Target, a Single Cache domain 2-containing protein from Rugamonas (possibly one domain of it): MATGRRSALRRLMLAAAALAPALPLSAAPATTADNGTAERTLALVRRAVAHLQQVGPQRAFADFSDPRGAFVDGTLYIAVNDAVSGVNLAHGLTPKVVGNSLLELQDSDGVFVIKKLIAVGNSPNHRGWIEYKWPHPLSHQWQRKRAYTERVGGVLVTSGYFP

Starting nanobody (VHH): QVQLAESGGGLVQPGGSLRLSCSASGGTKRFLQVGWYRQAPGKQRELVASILILLSFVTNYADSVKGRFTISRDNVEKRVYLEMNNLKPEDTAVYYCNAIASGKDYWGQGTQVTVSS

This is the structural model for those sequences.
């Protein structure tokens, strides 16, 4: 954060920061600016995995579930699910789902999203990309989402973006 | 233990309207997602409309019913409705309520909707 702030503050927050706002936010495809990328998604999952390993599940899951915390970046967030039961253990946008098994939840195409994530976590590499439909946080419509998940012990650490 | 009950079915003329209701009894369940499905004789059960509840408020409709059917929820009475307008003979089917809770789903017994001229 400080390092990115160092460069971003000088970069993104130009000396004419008041002008920067000009970034305005063109209403047209603002959703494009917030949709994330594969590179940022992978980086976020890797940072979350490192954090989980460093501070343990209790602290890490609380940090991941803070909607204003360090693990939310536009439409990117961390979700953690039990790799067997599908119980959500952390969720960066909708913390109220914590404690619910999402095994039977279906996307708009009838895909069992969490079962699909579990299958990737149980694959030989214990990590990988999948696609499914998910509600976009700004448009509130089912949109194609690419998610990267990595199994760490008994849990799946997942983030995704809207291509 | 949880039981879903559908009501509001019946016989209606083409162009008419019906409102289906789905209610739950037999326990307290926090539903994640509720949907209406239908099955005509000799056909597979198909999704008509669904509403995601817990993660986000989002609806989904089969193409054949878009603009004619509306799914909605009354959280106070814990009911989910399907408003069906401009009904067509092709909408004739048994309509089922489906509810998904933590790790499990539930189905009602179904209610008949018949659209005949």
């Amino acid at each position: 954060m400080a390092t990115g702030r160092r460069s971003a503050l000088r970069r993104l927050m130009l000396a004419a920061a008041a002008l920067a706002p000009a970034l305005p936010l063109s209403a047209a495809p603002a959703t494009t600016a917030d949709n994330g990328t594969a590179e940022r998604t992978l980086a976020l999952v890797r940072r979350a995995v490192a954090h989980l390993q460093q501070v343990g599940p209790q602290r890490a899951f609380a940090d991941f579930s803070d909607p204003r915390g360090a693990f939310v970046d536009g439409t990117l967030y961390i979700a953690v699910n039990d790799a067997v039961s599908g119980v959500n253990l952390a969720h960066g946008l909708t913390p109220k789902v914590v404690g619910n098994s999402l095994l039977e939840l279906q996307d708009s195409d009838g895909v069992f999203v969490i079962k699909k994530l579990i299958a990737v976590g149980n694959s030989p590499n214990h990590r990988g990309w999948i696609e499914y439909k998910w509600p976009h946080p700004l448009s509130h419509q089912w949109q194609r989402k690419r998610a990267y998940t990595e199994r760490v012990g008994g849990v799946l650490v997942t983030s995704g973006y809207f291509p | 233990q949880v039981q879903l009950a559908e009501s509001g079915g019946g016989l209606v003329q083409p162009g008419g309207s019906l409102r289906l209701s789905c209610s739950a009894s037999g326990g307290t369940k926090r539903f994640l997602q509720v949907g209406w499905y239908r099955q005509a004789p000799g056909k597979q059960r198909e999704l008509v409309a669904s509403i995601l509840i817990l993660l986000s408020f989002v609806t989904n409709y089969a193409d054949s019913v878009k603009g004619r059917f509306t799914i909605s929820r009354d959280n106070v009475e814990k009911r989910v409705y399907l408003e069906m307008n401009n009904l067509k003979p092709e909408d004739t089917a048994v309509y089922y309520c489906n509810a998904i809770a933590s790790g499990k789903d539930y189905w009602g017994q179904g209610t008949q909707v018949t659209v005949s001229s």

The site comprised target Thr94 to Ser108, mostly loop, and a strand-and-loop segment from Trp134 to Trp142. The binder's CDR2 lay against a largely hydrophobic patch including target Val97, Leu105, Trp134, Pro135 and Trp142, while CDR3 hydrogen-bonded to the backbone of target Ser101. Numbering is sequential along each chain rather than by an antibody scheme. All structures and binding changes were computed, not measured.

The first mutant, p.Ile100Ser, changed a CDR3 residue that rested against target Glu104. It was predicted to weaken binding greatly. The serine only grazed Glu104, and binder Ser102 lost its contact with target Asn100 and its hydrogen bond to target Ser101. The bulk of isoleucine probably helped brace CDR3 against the target loop.

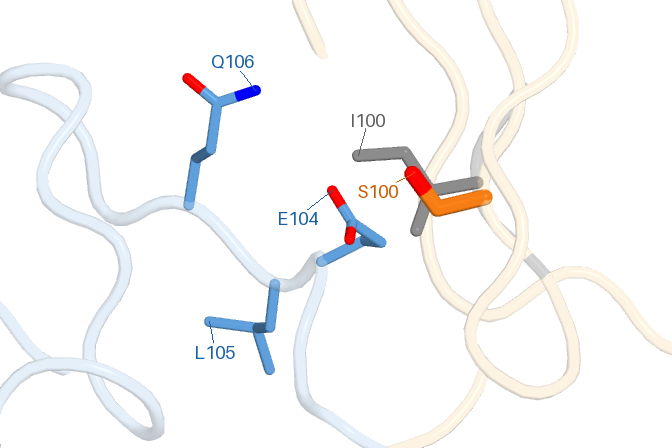
The p.Ile100Ser mutation, with the old side chain in gray, the new one in orange, and target Glu104, Leu105 and Gln106 in blue. The close-ups each come from a single predicted structure, whose polar contacts are dashed; the text goes by what most predictions agree on, which may be fewer bonds.

In CDR1, p.Leu32Ile replaced a leucine that touched target Asn100. Predicted binding strengthened, and this mutant became the current lead. Ile32 met target Leu102 instead, while binder Leu54 picked up the Asn100 contact. Branching closer to the backbone may have given the side chain a better fit against a nonpolar neighbor.

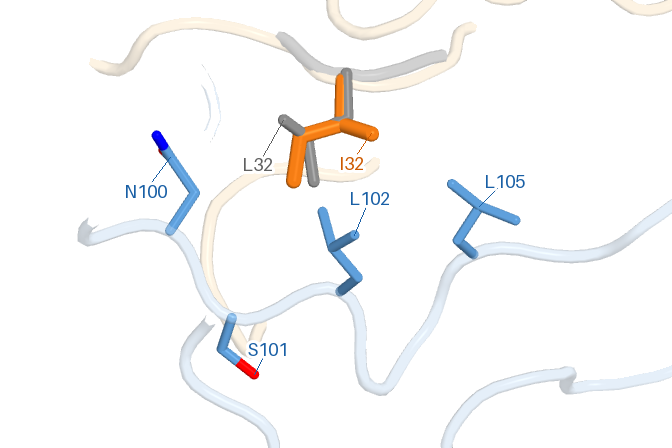
The p.Leu32Ile mutation beside target Asn100, Ser101, Leu102 and Leu105.

With p.Gly103His, a ring was added to a CDR3 residue that shared a backbone-to-backbone hydrogen bond with target Ser101. The mutation was predicted to weaken binding. The bond disappeared, the histidine found no lasting partner, and binder Leu54 left target Lys96. This close approach of the two backbones may have depended on glycine's small size or flexibility.

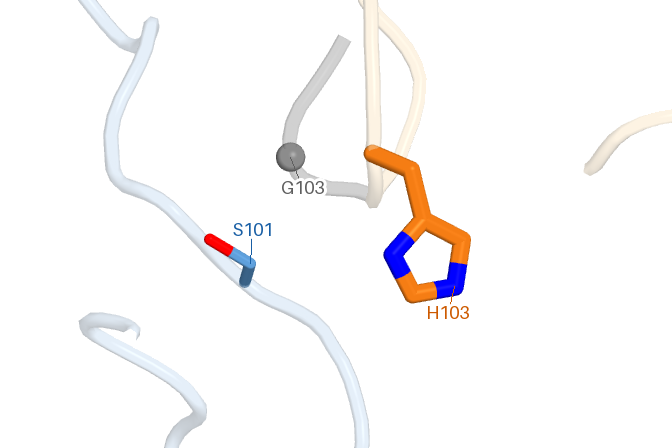
The p.Gly103His mutation with target Ser101.

The CDR2 mutation p.Val58Met lengthened a side chain nestled among target Pro135, His140, Gln141 and Trp142. Much weaker binding was predicted. Methionine reached the same residues, but binder Leu52 lost target Leu105, and binder Ser56 lost target Pro135. The longer chain probably pushed its neighbors away from the patch.

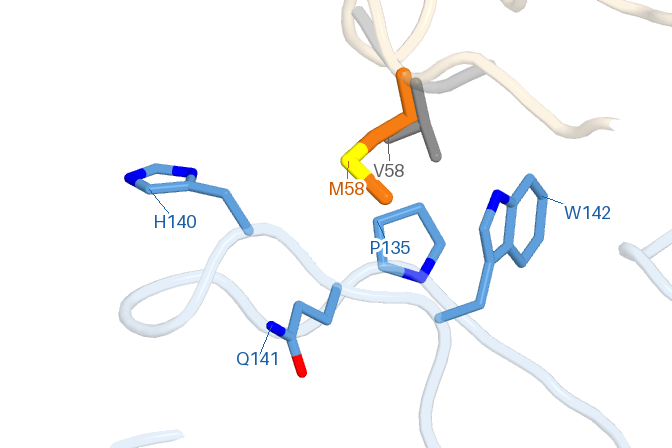
The p.Val58Met mutation among target Pro135, His140, Gln141 and Trp142.

The p.Leu52Lys mutant placed a positive charge in CDR2 where leucine had contacted target Leu105, Pro135 and Trp142. It was predicted to weaken binding sharply. The complex could not be modelled reliably, so the new contacts were unknown. A plausible cause was the cost of burying a charged amine among nonpolar side chains.

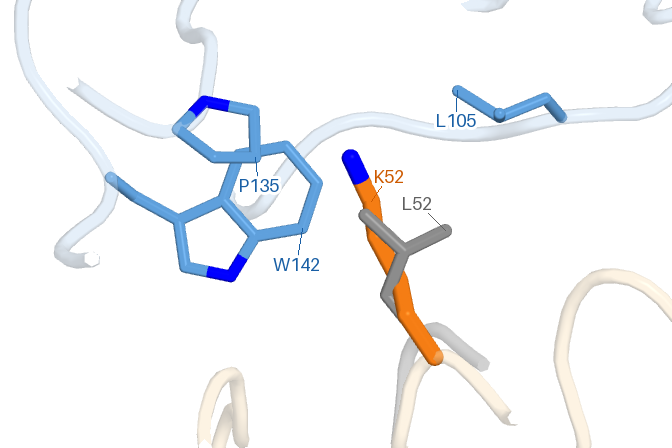
The p.Leu52Lys mutant laid onto the earlier design's pose, with target Leu105, Pro135 and Trp142.

Nearby, p.Leu54Tyr introduced an aromatic ring in place of a leucine touching target Lys96, Val97 and Asn100. Predicted binding weakened substantially. Tyrosine kept Lys96 and Val97 and hydrogen-bonded to the Lys96 backbone, but no longer touched Asn100. The new bond apparently could not make up for a poorer fit of the large, rigid ring.

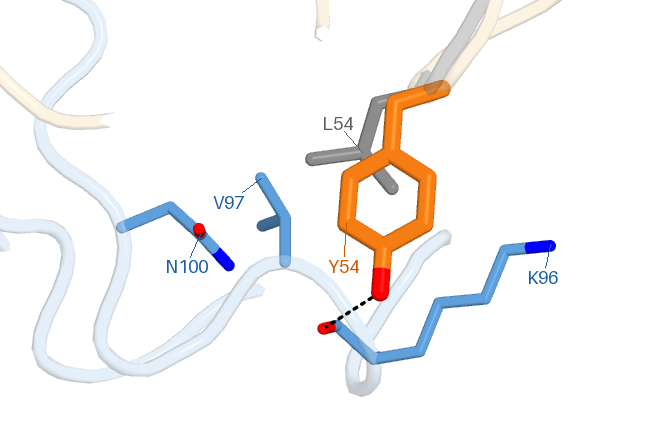
The p.Leu54Tyr mutation beside target Lys96, Val97 and Asn100.

In CDR3, p.Ser102Thr added a methyl group to a serine that lay against target Asn100 and hydrogen-bonded to the backbone of target Ser101. This was predicted to weaken binding. Threonine preserved both interactions, so the contacts did not explain the loss.

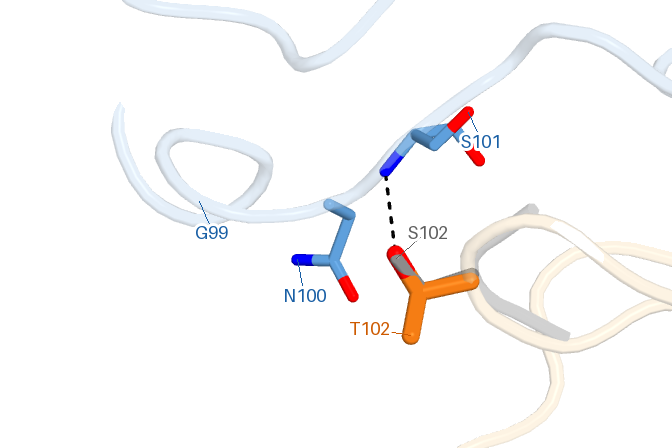
The p.Ser102Thr mutation with target Gly99, Asn100 and Ser101.

The p.Ser102Tyr mutant put a much larger side chain in place of the same serine, next to target Asn100 and Ser101. The prediction was again for weaker binding. Tyrosine only brushed Ser101, and both the serine's hydrogen bond and that of binder Gly103 were gone. Together with the threonine result, this suggested little room for anything larger than serine.

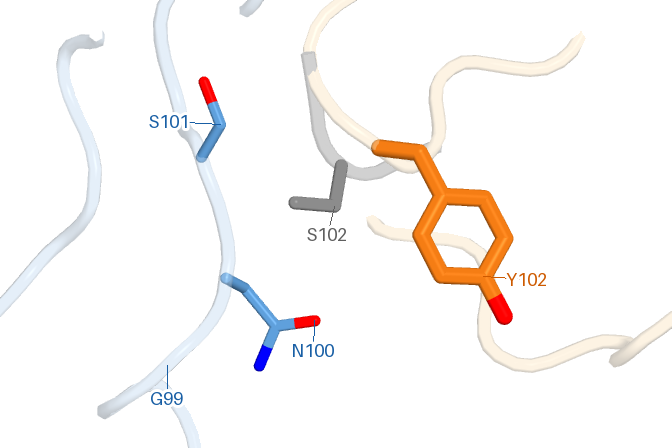
The p.Ser102Tyr mutation with target Gly99, Asn100 and Ser101.

Back in CDR2, p.Ser56Tyr enlarged a residue that touched target Pro135. It was predicted to strengthen binding and joined Ile32 in the current lead. Tyrosine kept Pro135 and extended to target Pro137 and His140. Binder Leu55 traded target Val97 for Pro135, and binder Leu54 lost target Asn100. Aromatic rings stack well against proline and histidine, which likely accounted for the gain.

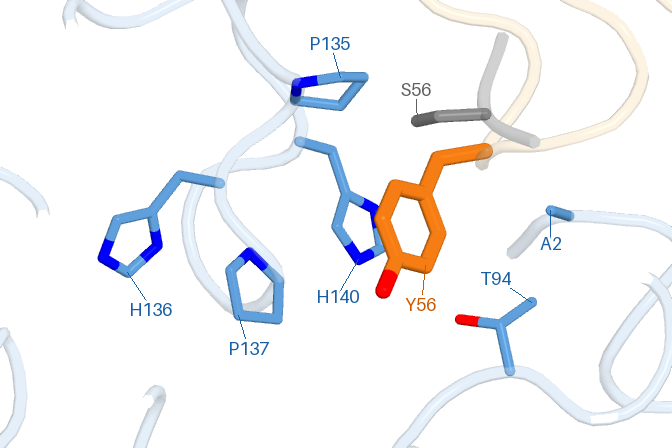
The p.Ser56Tyr mutation near target Pro135, His136, Pro137 and His140.

The p.Ile32Gly mutation removed a side chain that by now made only glancing contact with target Asn100, Ser101, Leu102 and Leu105. Binding was predicted to be far weaker than in the current lead. Glycine held no stable contact, and the nanobody shifted. Binder Gln33 lost its hydrogen bond to the target Gln106 backbone, while framework Asn60 gained bonds to the backbone of target Gln106 and Asp107. Despite its light contacts, isoleucine probably helped set the binder's orientation.

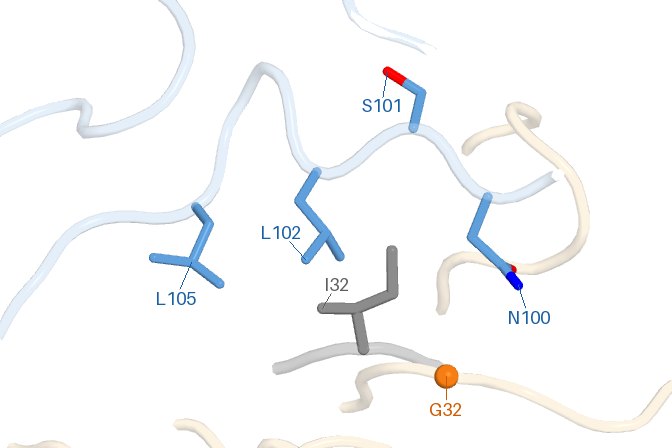
The p.Ile32Gly mutation beside target Asn100, Ser101, Leu102 and Leu105.

With p.Leu54Asp, an acidic residue replaced a leucine that in the current lead touched target Lys96, Val97 and Leu102. The mutation was predicted to weaken binding. Aspartate kept only Lys96, with no salt bridge evident, although binder Arg30 gained a hydrogen bond to that lysine's backbone. Since tyrosine had also fared poorly, the position seemed to suit a medium-sized aliphatic side chain.

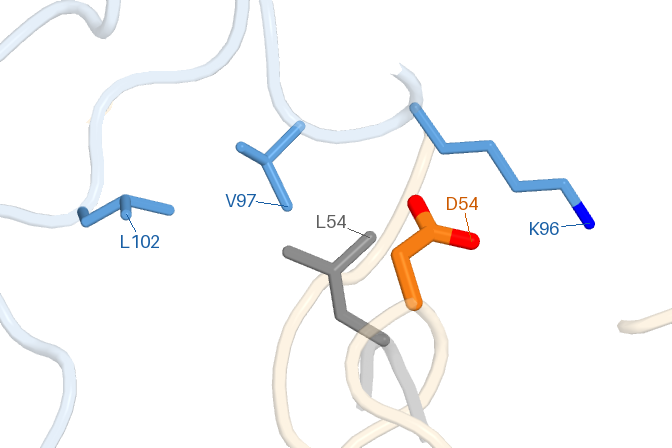
The p.Leu54Asp mutation with target Lys96, Val97 and Leu102.

The p.Gly103Thr mutant put a branched side chain on the CDR3 residue bonded to the backbone of target Ser101. A large weakening of binding was predicted. Threonine touched target Leu103, but the backbone bond was lost, and binder Ser102 let go of target Asn100 and Ser101. As with histidine, a side chain here appeared to disrupt the backbone pairing.

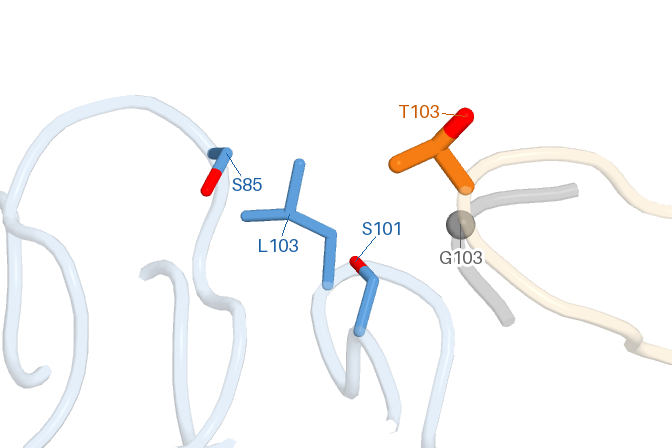
The p.Gly103Thr mutation near target Ser85, Ser101 and Leu103.

In p.Tyr56His, a smaller, more polar ring replaced the tyrosine spanning target Pro135, Pro137 and His140. Predicted binding weakened. Histidine retained only His140, and binder Thr59 lost its backbone hydrogen bond to target Trp142. This supported the inference that tyrosine's advantage came from covering the prolines.

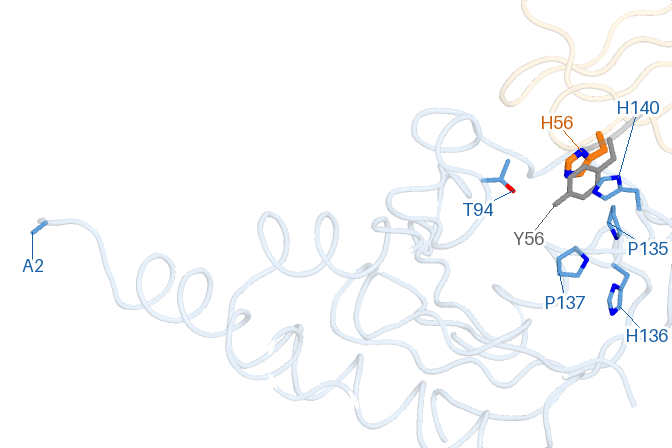
The p.Tyr56His mutation near target Pro135, His136, Pro137 and His140.

The p.Leu55Phe mutation enlarged a CDR2 side chain that sat against target Thr94, Trp134 and Pro135. It was predicted to leave binding essentially unchanged and was not carried forward. Phenylalanine contacted target His91, Thr94, Val97, Leu102, Leu105 and Trp134, but binder Leu54 lost target Lys96, and binder Val58 lost target Gln141. Those losses may have offset the ring's wider reach.

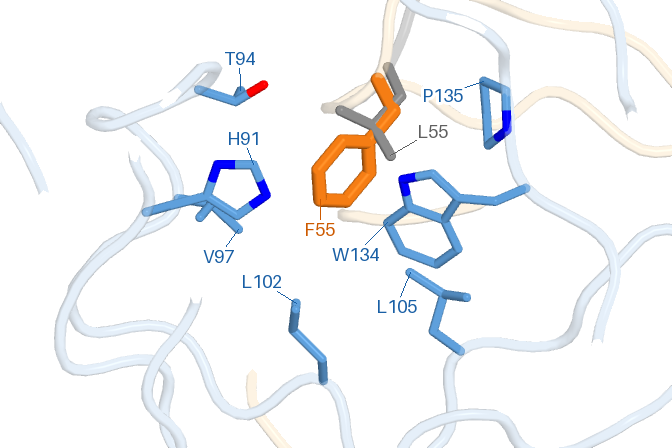
The p.Leu55Phe mutation among target His91, Thr94, Val97, Leu102, Leu105, Trp134 and Pro135.

Also in CDR2, p.Phe57Ile changed a residue with no persistent target contact. Predicted binding stayed about the same, and the current lead was kept. Isoleucine just skimmed target His140, while nearby CDR2 contacts were both gained and lost. The position probably contributed little to the interface directly.

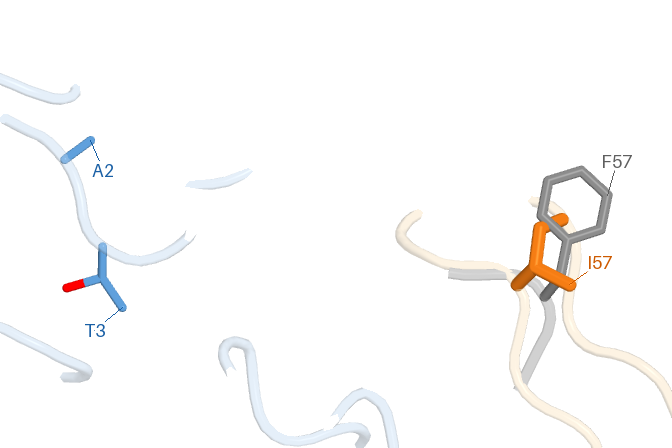
The p.Phe57Ile mutation with target Ala2 and Thr3.

The best design overall was p.Leu32Ile/p.Ser56Tyr. It had a confidently modelled interface and was predicted to bind much more strongly than the starting nanobody.

Final sequence: QVQLAESGGGLVQPGGSLRLSCSASGGTKRFIQVGWYRQAPGKQRELVASILILLYFVTNYADSVKGRFTISRDNVEKRVYLEMNNLKPEDTAVYYCNAIASGKDYWGQGTQVTVSS

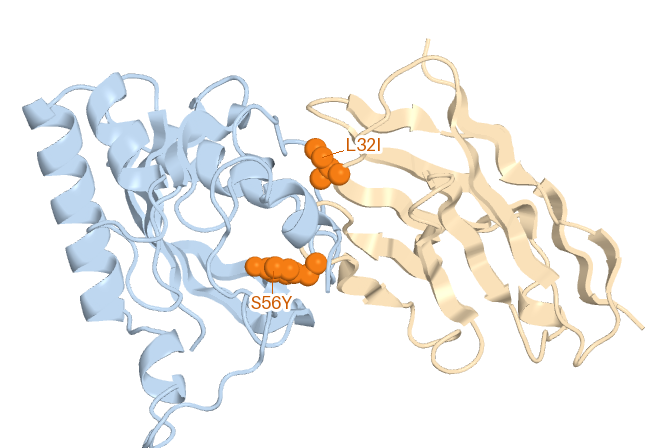
The final complex, with the target in pale blue, the binder in pale orange and the p.Leu32Ile/p.Ser56Tyr side chains as orange spheres.

Against this target, the predictions favored a hydrophobic CDR2 closely fitted around target Pro135 and Trp142. On the binder, that meant leucine at 52 and 54, a compact valine at 58, leucine or phenylalanine at 55, and a tyrosine at 56 reaching across target Pro135, Pro137 and His140. Isoleucines at binder positions 32 and 100 appeared to steady the flanking loops, while the small Ser102 and Gly103 let CDR3 bond to the backbone of target Ser101. Binder Gln33, Thr59 and Asn60 supplied further hydrogen bonds but were not varied. The predictions disfavored lysine at binder position 52, aspartate at 54, added bulk at 54, 58, 102 or 103, and shortened side chains at 32 or 100.